Researcher: The target is an AMP-binding enzyme C-terminal domain-containing protein from an Actinomycetes bacterium: MDRESDMILSGGVNIYPREIEDALLLHPEIVEVAVVGRPSREWGEEVVAYVVTNSSRPVEQLVAEAIGDVAPYKRPRQTFLVESLPRNSTGKLLKRELRDQAAATGTTPEVSA

The starting antibody Fv, numbered sequentially along each chain, is: VH: EVQLVESGGGLVQPGGSLRLSCAASEFTISSSFMSWVRQAPGKGLEWVSVIAPGDLTNYADSVKGRFTISRDSSKNTLYLQMNSLRAEDTAVYYCARQDEFLHFDYWGQGTLVTVSS VL: DIQMTQPPSPLFASVGDRVTITCRASQSIFSFLAWYQQKPGKAPKLLIYKASSLQSGVPSRFSGSGSETEFTLTISSLQPDDFATYYCQQGESLLWTFGQGTKVEIK

Predicted starting complex, target first:
Amino acid sequence: MDRESDMILSGGVNIYPREIEDALLLHPEIVEVAVVGRPSREWGEEVVAYVVTNSSRPVEQLVAEAIGDVAPYKRPRQTFLVESLPRNSTGKLLKRELRDQAAATGTTPEVSA
Amino acid sequence: EVQLVESGGGLVQPGGSLRLSCAASEFTISSSFMSWVRQAPGKGLEWVSVIAPGDLTNYADSVKGRFTISRDSSKNTLYLQMNSLRAEDTAVYYCARQDEFLHFDYWGQGTLVTVSS
Amino acid sequence: DIQMTQPPSPLFASVGDRVTITCRASQSIFSFLAWYQQKPGKAPKLLIYKASSLQSGVPSRFSGSGSETEFTLTISSLQPDDFATYYCQQGESLLWTFGQGTKVEIK
């Protein structure tokens, strides 16, 4: 179960990265995955995925096959194919670094409500 | 049974304003994605605007800056404020609920907006 | 925006015919496509979601297929109630777009 600080808030809906990561990891060609939020002008945050594969197929196609019945706002808006995920010297995944990378690709949310 | 009832349509001159209402029953409007979809006479369907459960909104480019979607949870009612109306805005306007997969699963009967001098 | 294209209307058919309506997306929408039926003076009705899943209460003579950019709605044996206009709609982006519609008319 994801910790509260890892949660993505999109359009007022709570999205737990673990739910999406678990779905993606069921795909035999997906080796590692990390799901984070990024700023979205329209929705506050939106889902993005960093994926390591053992396949030469487009990573977006693999994600689409794996994500199946997940609601549209929970599906990754963009998928980044990477050779590896960032980890510290003890092997712990550094999601903060991925969130920072993702933030550079996002759009600033509008002030609305 | 879910019901959506639009009202507020009518004849308006170019540059004018109109506010559409959509009264919802049998579900809580604030917990759903809700949209306005329009259809010009004899033409196809065009998505206009959406409001999410968290009150974030989005608009088709053709109406952005002129239309404002909102809701009043205490009245279980969705609104579309239409300003700076143009002839091309003439259409039947439908209120539609989106299911958990954001398909338009329930629609109102529509209300006609005619923009003409 | 993702453009959705349907063939020119109308499509003429007789009761009992197998009717096929196509829809093309300007870019891949994977399988995130819905089909709607609309009769004159009525609101649209959802028939098919996720390209091939039948909405509850819709007759089994309706089916959908396709993925990526090419999609098909099939009516296996046209009934009098099926003379209507059919719209495809992409659900991949959160800026939903519809095809222009394909009207099925009596031959």

Modeller: All structures and outcomes here are computed, not measured, and real binding may differ.

Researcher: What is the net effect of heavy-chain p.Gly54Ser with light-chain p.Gly91His?

Modeller: The starting design has no reliable placement, so neither glycine has assignable contacts. A net gain in binding is predicted. Ser54 in CDR-H2 rests against target Gly12, and His91 in CDR-L3 grazes target Pro72. Either added side chain may help seat the antibody. This becomes the parent.

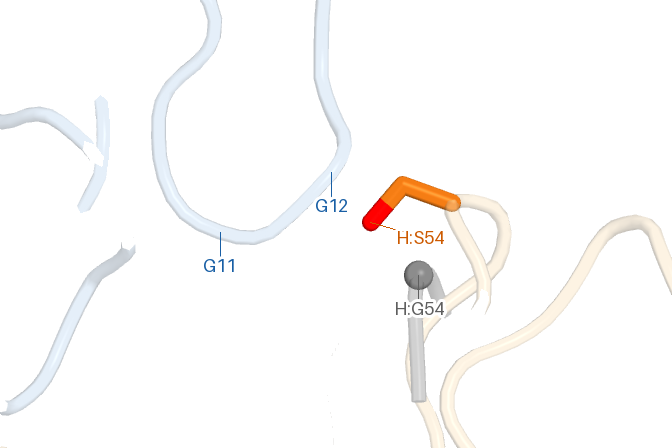
Heavy-chain p.Gly54Ser near target Gly11 and Gly12, with the old residue gray, the new orange and the target blue. Here and below, any dashes link polar atoms that lie close in one sampled model; some don't hold up in repeat predictions, and the text doesn't count them.

Researcher: How do heavy-chain p.Leu56Phe/p.Tyr59Arg/p.Phe101His and light-chain p.Glu92Met affect complex formation?

Modeller: Leu56 contacts target Gly11, Tyr59 grazes target Ser112, Phe101 covers target Val70 and Ala71, and Glu92 forms a salt bridge with target Arg77. Complex formation is predicted to be strongly disfavoured, with no dependable pose. Methionine cannot keep the salt bridge, one of several possible causes.

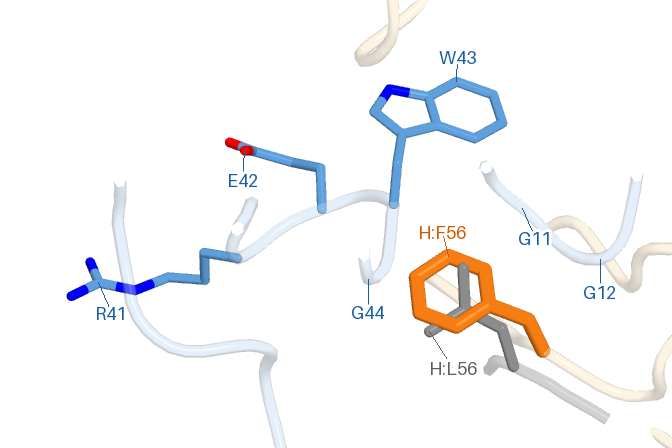
Heavy-chain p.Leu56Phe near target Gly11 and Trp43.

Researcher: Does light-chain p.Phe30Leu/p.Ser93Phe/p.Leu94Arg/p.Leu95Lys bind more tightly or more loosely than the parent?

Modeller: Phe30 lies against target Arg75. Ser93 and Leu94 hydrogen-bond to target Glu42, which Leu95 brushes, and Leu94 also meets target Trp43. Much more loosely, the prediction says, and placement becomes uncertain. Losing the serine hydroxyl or adding positive charge near target arginines could be responsible.

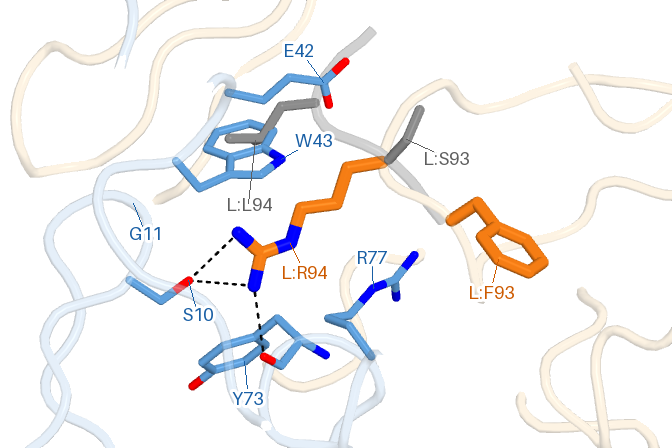
Light-chain p.Ser93Phe/p.Leu94Arg near target Glu42, Trp43 and Arg77.

Researcher: How does binding shift with heavy-chain p.Tyr59Lys and light-chain p.Phe32Tyr/p.Lys50Asn?

Modeller: Tyr59 skims target Ser112, Phe32 contacts target Val70 and Pro72, and Lys50 forms a salt bridge with target Asp69. Predicted binding shifts sharply downward. No clear pose emerges, perhaps because the charge pair disappears or tyrosine's hydroxyl meets a nonpolar patch.

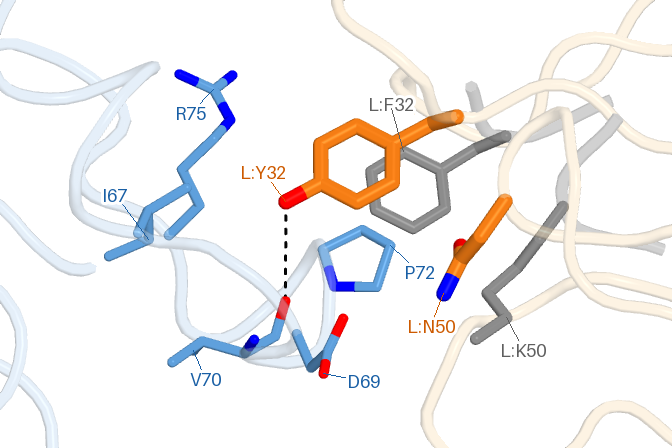
Light-chain p.Phe32Tyr/p.Lys50Asn near target Asp69, Val70 and Pro72.

Researcher: With heavy-chain p.Phe101Leu and light-chain p.Phe32Leu, is binding tightened or loosened?

Modeller: Together these rings cover target Val70, Ala71 and Pro72. Greatly loosened, by the look of the prediction, with no settled pose. Leucine is also nonpolar, so shape probably matters at one or both positions.

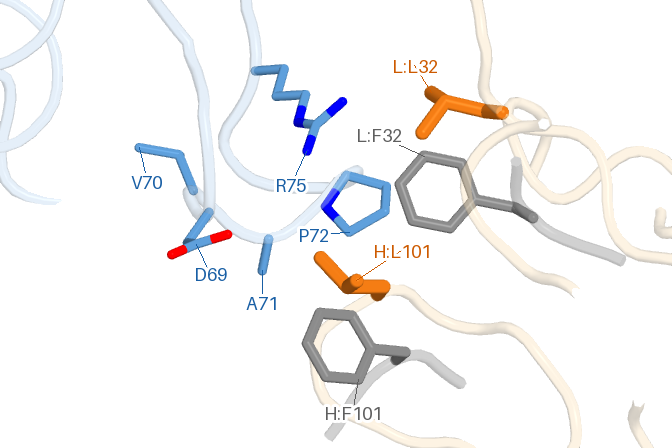
Heavy-chain p.Phe101Leu and light-chain p.Phe32Leu near target Val70, Ala71 and Pro72.

Researcher: What is the net effect of heavy-chain p.Ala52Val/p.Ser54Gly with light-chain p.His91Gly/p.Trp96Pro?

Modeller: Ala52 grazes target Gly11 and Gly12, Ser54 meets target Gly12, His91 brushes target Pro72, and Trp96 has no steady partner. A net gain is predicted, making this the parent. Val52 packs against target Gly11, Gly91 still brushes target Pro72, and Gly54 and Pro96 make no lasting contact.

Heavy-chain Phe33, Pro53 and Leu56 gain target Tyr73, Gly12 and Gly44 respectively, while heavy-chain Glu100 and Leu102 lose target Tyr73 and Phe101 loses target Val70. Valine may fill space beside the glycine loop, though its effect is not isolated.

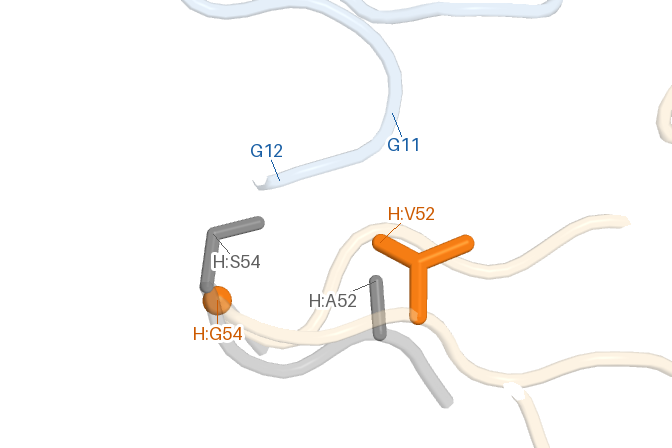
Heavy-chain p.Ala52Val/p.Ser54Gly near target Gly11 and Gly12.

Researcher: Predict the outcome of heavy-chain p.Ser32Asp/p.Leu102Ser on complex formation.

Modeller: Ser32 has no steady contact, while Leu102 lies against target Trp43 and Pro72. Complex formation is predicted to be strongly disfavoured. Neither new residue engages the target. Light-chain Phe30 gains target Ala64, but other contacts go, including light-chain Leu94's backbone hydrogen bond with target Glu42. Serine is probably too small and polar to replace leucine.

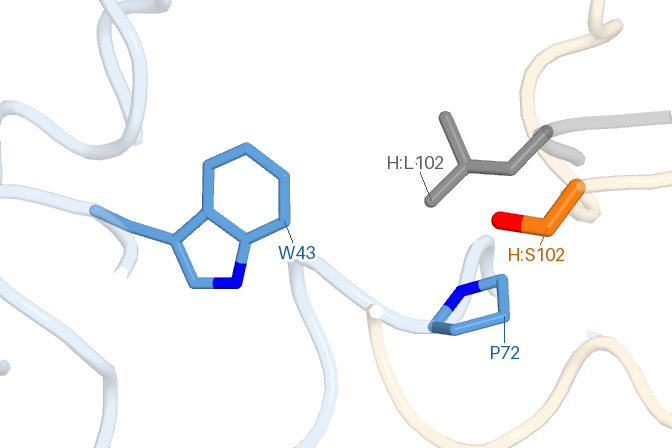
Heavy-chain p.Leu102Ser near target Trp43 and Pro72.

Researcher: Does heavy-chain p.Phe33Trp/p.Phe101Asp with light-chain p.Leu95Tyr bind more tightly or more loosely?

Modeller: Phe33 contacts target Gly11, Val13 and Tyr73, Phe101 meets target Ala71, and Leu95 grazes target Glu42. Far more loosely, as modelled, without a trustworthy pose. Tryptophan may crowd its site, or aspartate may bury a charge against nonpolar surface.

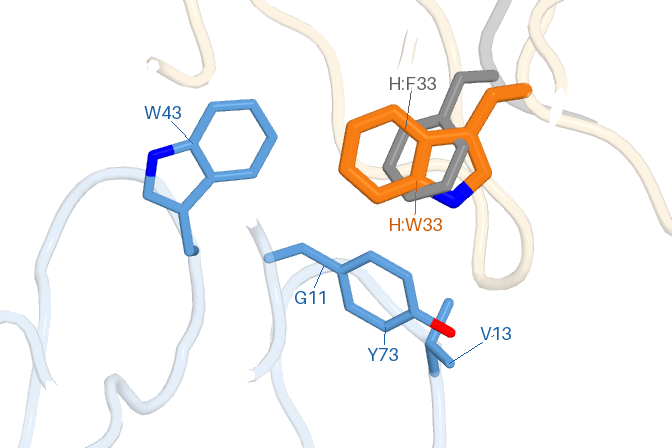
Heavy-chain p.Phe33Trp near target Gly11, Val13 and Tyr73.

Researcher: How does binding shift with heavy-chain p.Ser31Asp and light-chain p.Phe32Ile/p.Pro96Ser?

Modeller: Of these, only Phe32 steadily touches the target, at Pro72 and Arg75. Predicted binding shifts sharply upward, and this becomes the parent. Ile32 keeps target Pro72, while Asp31 and Ser96 have no steady partners. Light-chain Glu92 now packs against target Arg75, and light-chain Ser93 hydrogen-bonds to target Glu42. Heavy-chain Phe101 regains target Val70, although Pro53 eases off target Gly12. The smaller isoleucine may give Glu92 room, but the other substitutions could act through loop shape.

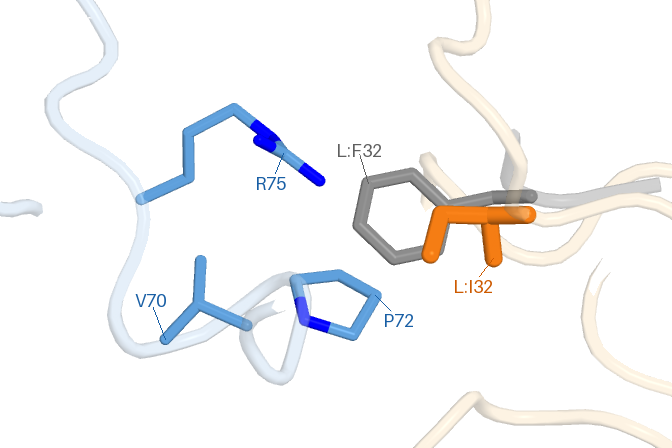
Light-chain p.Phe32Ile near target Val70, Pro72 and Arg75.

Researcher: With heavy-chain p.Val52Ala/p.Leu102Gly and light-chain p.Phe30Val, is binding tightened or loosened?

Modeller: Val52 meets target Gly11, Leu102 spans target Trp43 and Pro72, and Phe30 covers target Arg75. Greatly loosened, in the prediction, with no reliable placement. Every substitution shrinks a contacting side chain, so lost packing is the likely cause.

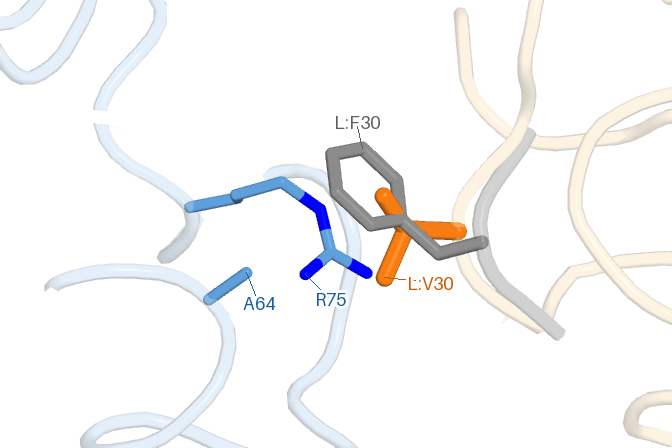
Light-chain p.Phe30Val, overlaid on the parent's pose, near target Ala64 and Arg75.

Researcher: What is the net effect of heavy-chain p.Leu102Met with light-chain p.Phe30Gln/p.Ser31His/p.Leu94Gly?

Modeller: Both leucines touch target Trp43, Phe30 meets target Arg75, and Ser31 skims target Asp69. A large net loss is predicted, and the pose is unresolved. Disturbing both leucines may uncover the tryptophan, though losing the phenyl ring could also matter.

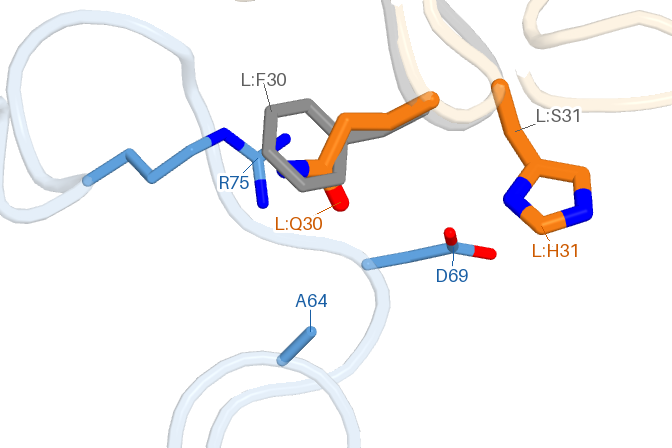
Light-chain p.Phe30Gln/p.Ser31His, overlaid on the parent's pose, near target Asp69 and Arg75.

Researcher: Predict how light-chain p.Ser31Asn/p.Gly91Asp affects complex formation.

Modeller: Ser31 and Gly91 only brush target Asp69 and Pro72 respectively. Complex formation is predicted to be strongly disfavoured, with no convincing pose. Such faint contacts do not explain the result, though aspartate may be costly to bury.

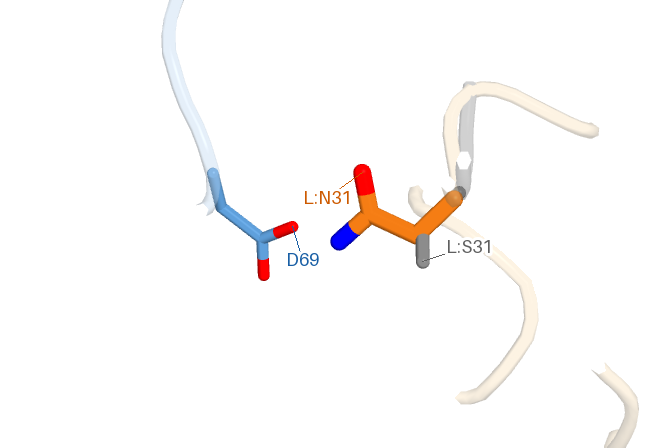
Light-chain p.Ser31Asn, overlaid on the parent's pose, near target Asp69.

Researcher: Does heavy-chain p.Val52Leu with light-chain p.Phe30Ala bind more tightly or more loosely?

Modeller: Val52 rests on target Gly11, and Phe30 on target Arg75. Much more loosely, by prediction. Leu52 keeps its contact, but Ala30 hardly reaches the arginine, and light-chain Glu92 stops packing against it. Heavy-chain Leu56 also loses target Gly44. Aromatic rings pair well with arginine, so the missing ring is a plausible cause, although leucine might also displace its loop.

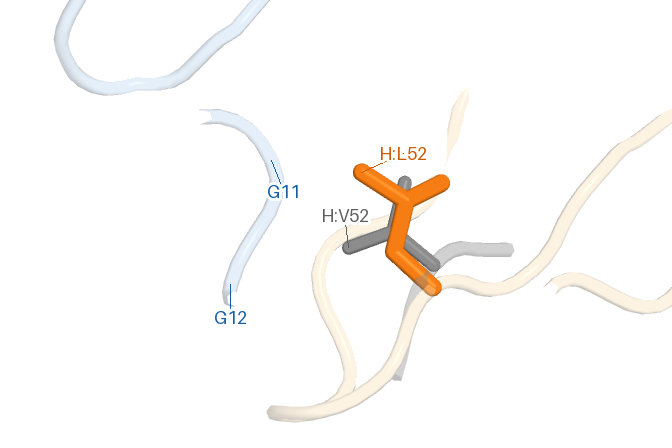
Heavy-chain p.Val52Leu near target Gly11 and Gly12.

Researcher: How does binding shift with heavy-chain p.Leu56Gly and light-chain p.Leu95His?

Modeller: Leu56 lies against target Trp43 and Gly44, while Leu95 grazes target Glu42. Expected binding shifts steeply downward, leaving placement uncertain. Glycine has no side chain to cover that loop, which may account for it.

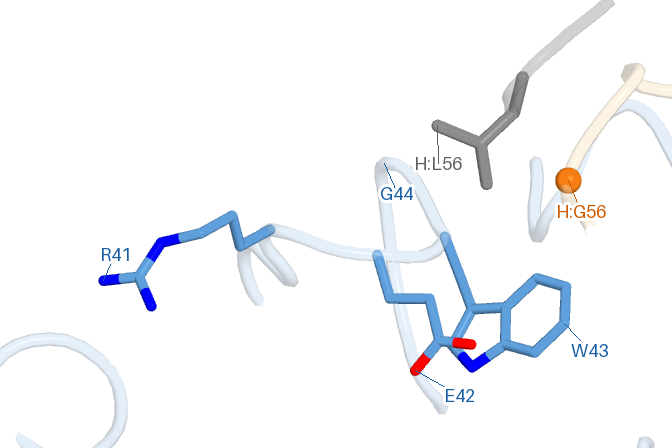
Heavy-chain p.Leu56Gly near target Trp43 and Gly44.

Researcher: With heavy-chain p.Pro53Phe/p.Gly54Glu/p.Leu56Phe, is binding tightened or loosened?

Modeller: Pro53 skims target Gly11 and Gly12, Gly54 has no steady partner, and Leu56 contacts target Trp43 and Gly44. Loosened, by the look of the prediction. Phe53 meets target Gly12 and Val13, Phe56 adds target Gly11 and Gly12 to leucine's contacts, and Glu54 stays unengaged. Light-chain Leu95 settles against target Glu42, but heavy-chain Phe33 loses target Gly11. The added rings may compete with existing packing.

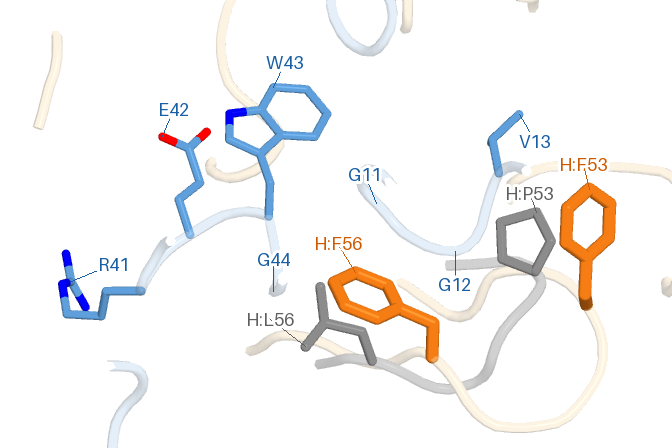
Heavy-chain p.Pro53Phe/p.Leu56Phe near target Gly11, Gly12, Val13 and Trp43.

Researcher: Which design is best overall?

Modeller: The one carrying heavy-chain p.Ser31Asp/p.Ala52Val and light-chain p.Phe32Ile/p.Trp96Ser relative to the start. It has a confidently modelled interface and far better predicted binding: VH: EVQLVESGGGLVQPGGSLRLSCAASEFTISDSFMSWVRQAPGKGLEWVSVIVPGDLTNYADSVKGRFTISRDSSKNTLYLQMNSLRAEDTAVYYCARQDEFLHFDYWGQGTLVTVSS VL: DIQMTQPPSPLFASVGDRVTITCRASQSIFSILAWYQQKPGKAPKLLIYKASSLQSGVPSRFSGSGSETEFTLTISSLQPDDFATYYCQQGESLLSTFGQGTKVEIK

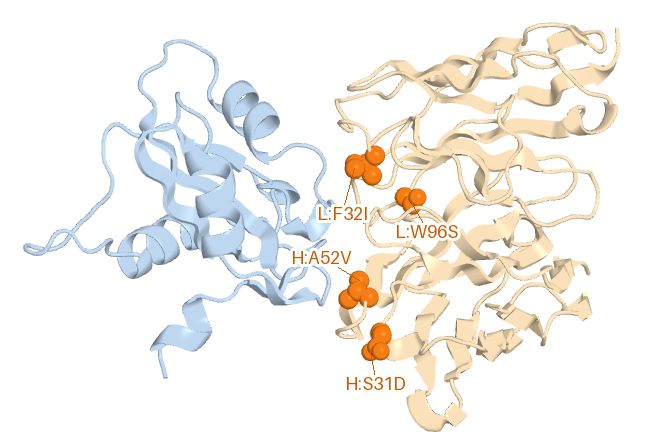
The whole complex, with the target pale blue, the binder pale orange and side chains differing from the start as orange spheres.

Researcher: What does this target want from a binder?

Modeller: The predictions favour closely fitted nonpolar side chains on its loops. Heavy-chain Phe33 and Val52 cover target Gly11. Leucines at heavy-chain 56 and 102 and light-chain 94 surround target Trp43. Heavy-chain Phe101 and light-chain Ile32 supply a ring and a branched side chain for target Val70 through Pro72.

For the target's charged residues, they favour an aromatic at light-chain 30 against Arg75, an acid at light-chain 92 pairing with Arg75 and Arg77, and a hydroxyl at light-chain 93 for Glu42, whose backbone also hydrogen-bonds with heavy-chain Asn58.

They argue against stripping back those leucines or light-chain Phe30, putting charges on nonpolar patches, and crowding CDR-H2. Because the substitutions come in groups, each positional preference remains an inference.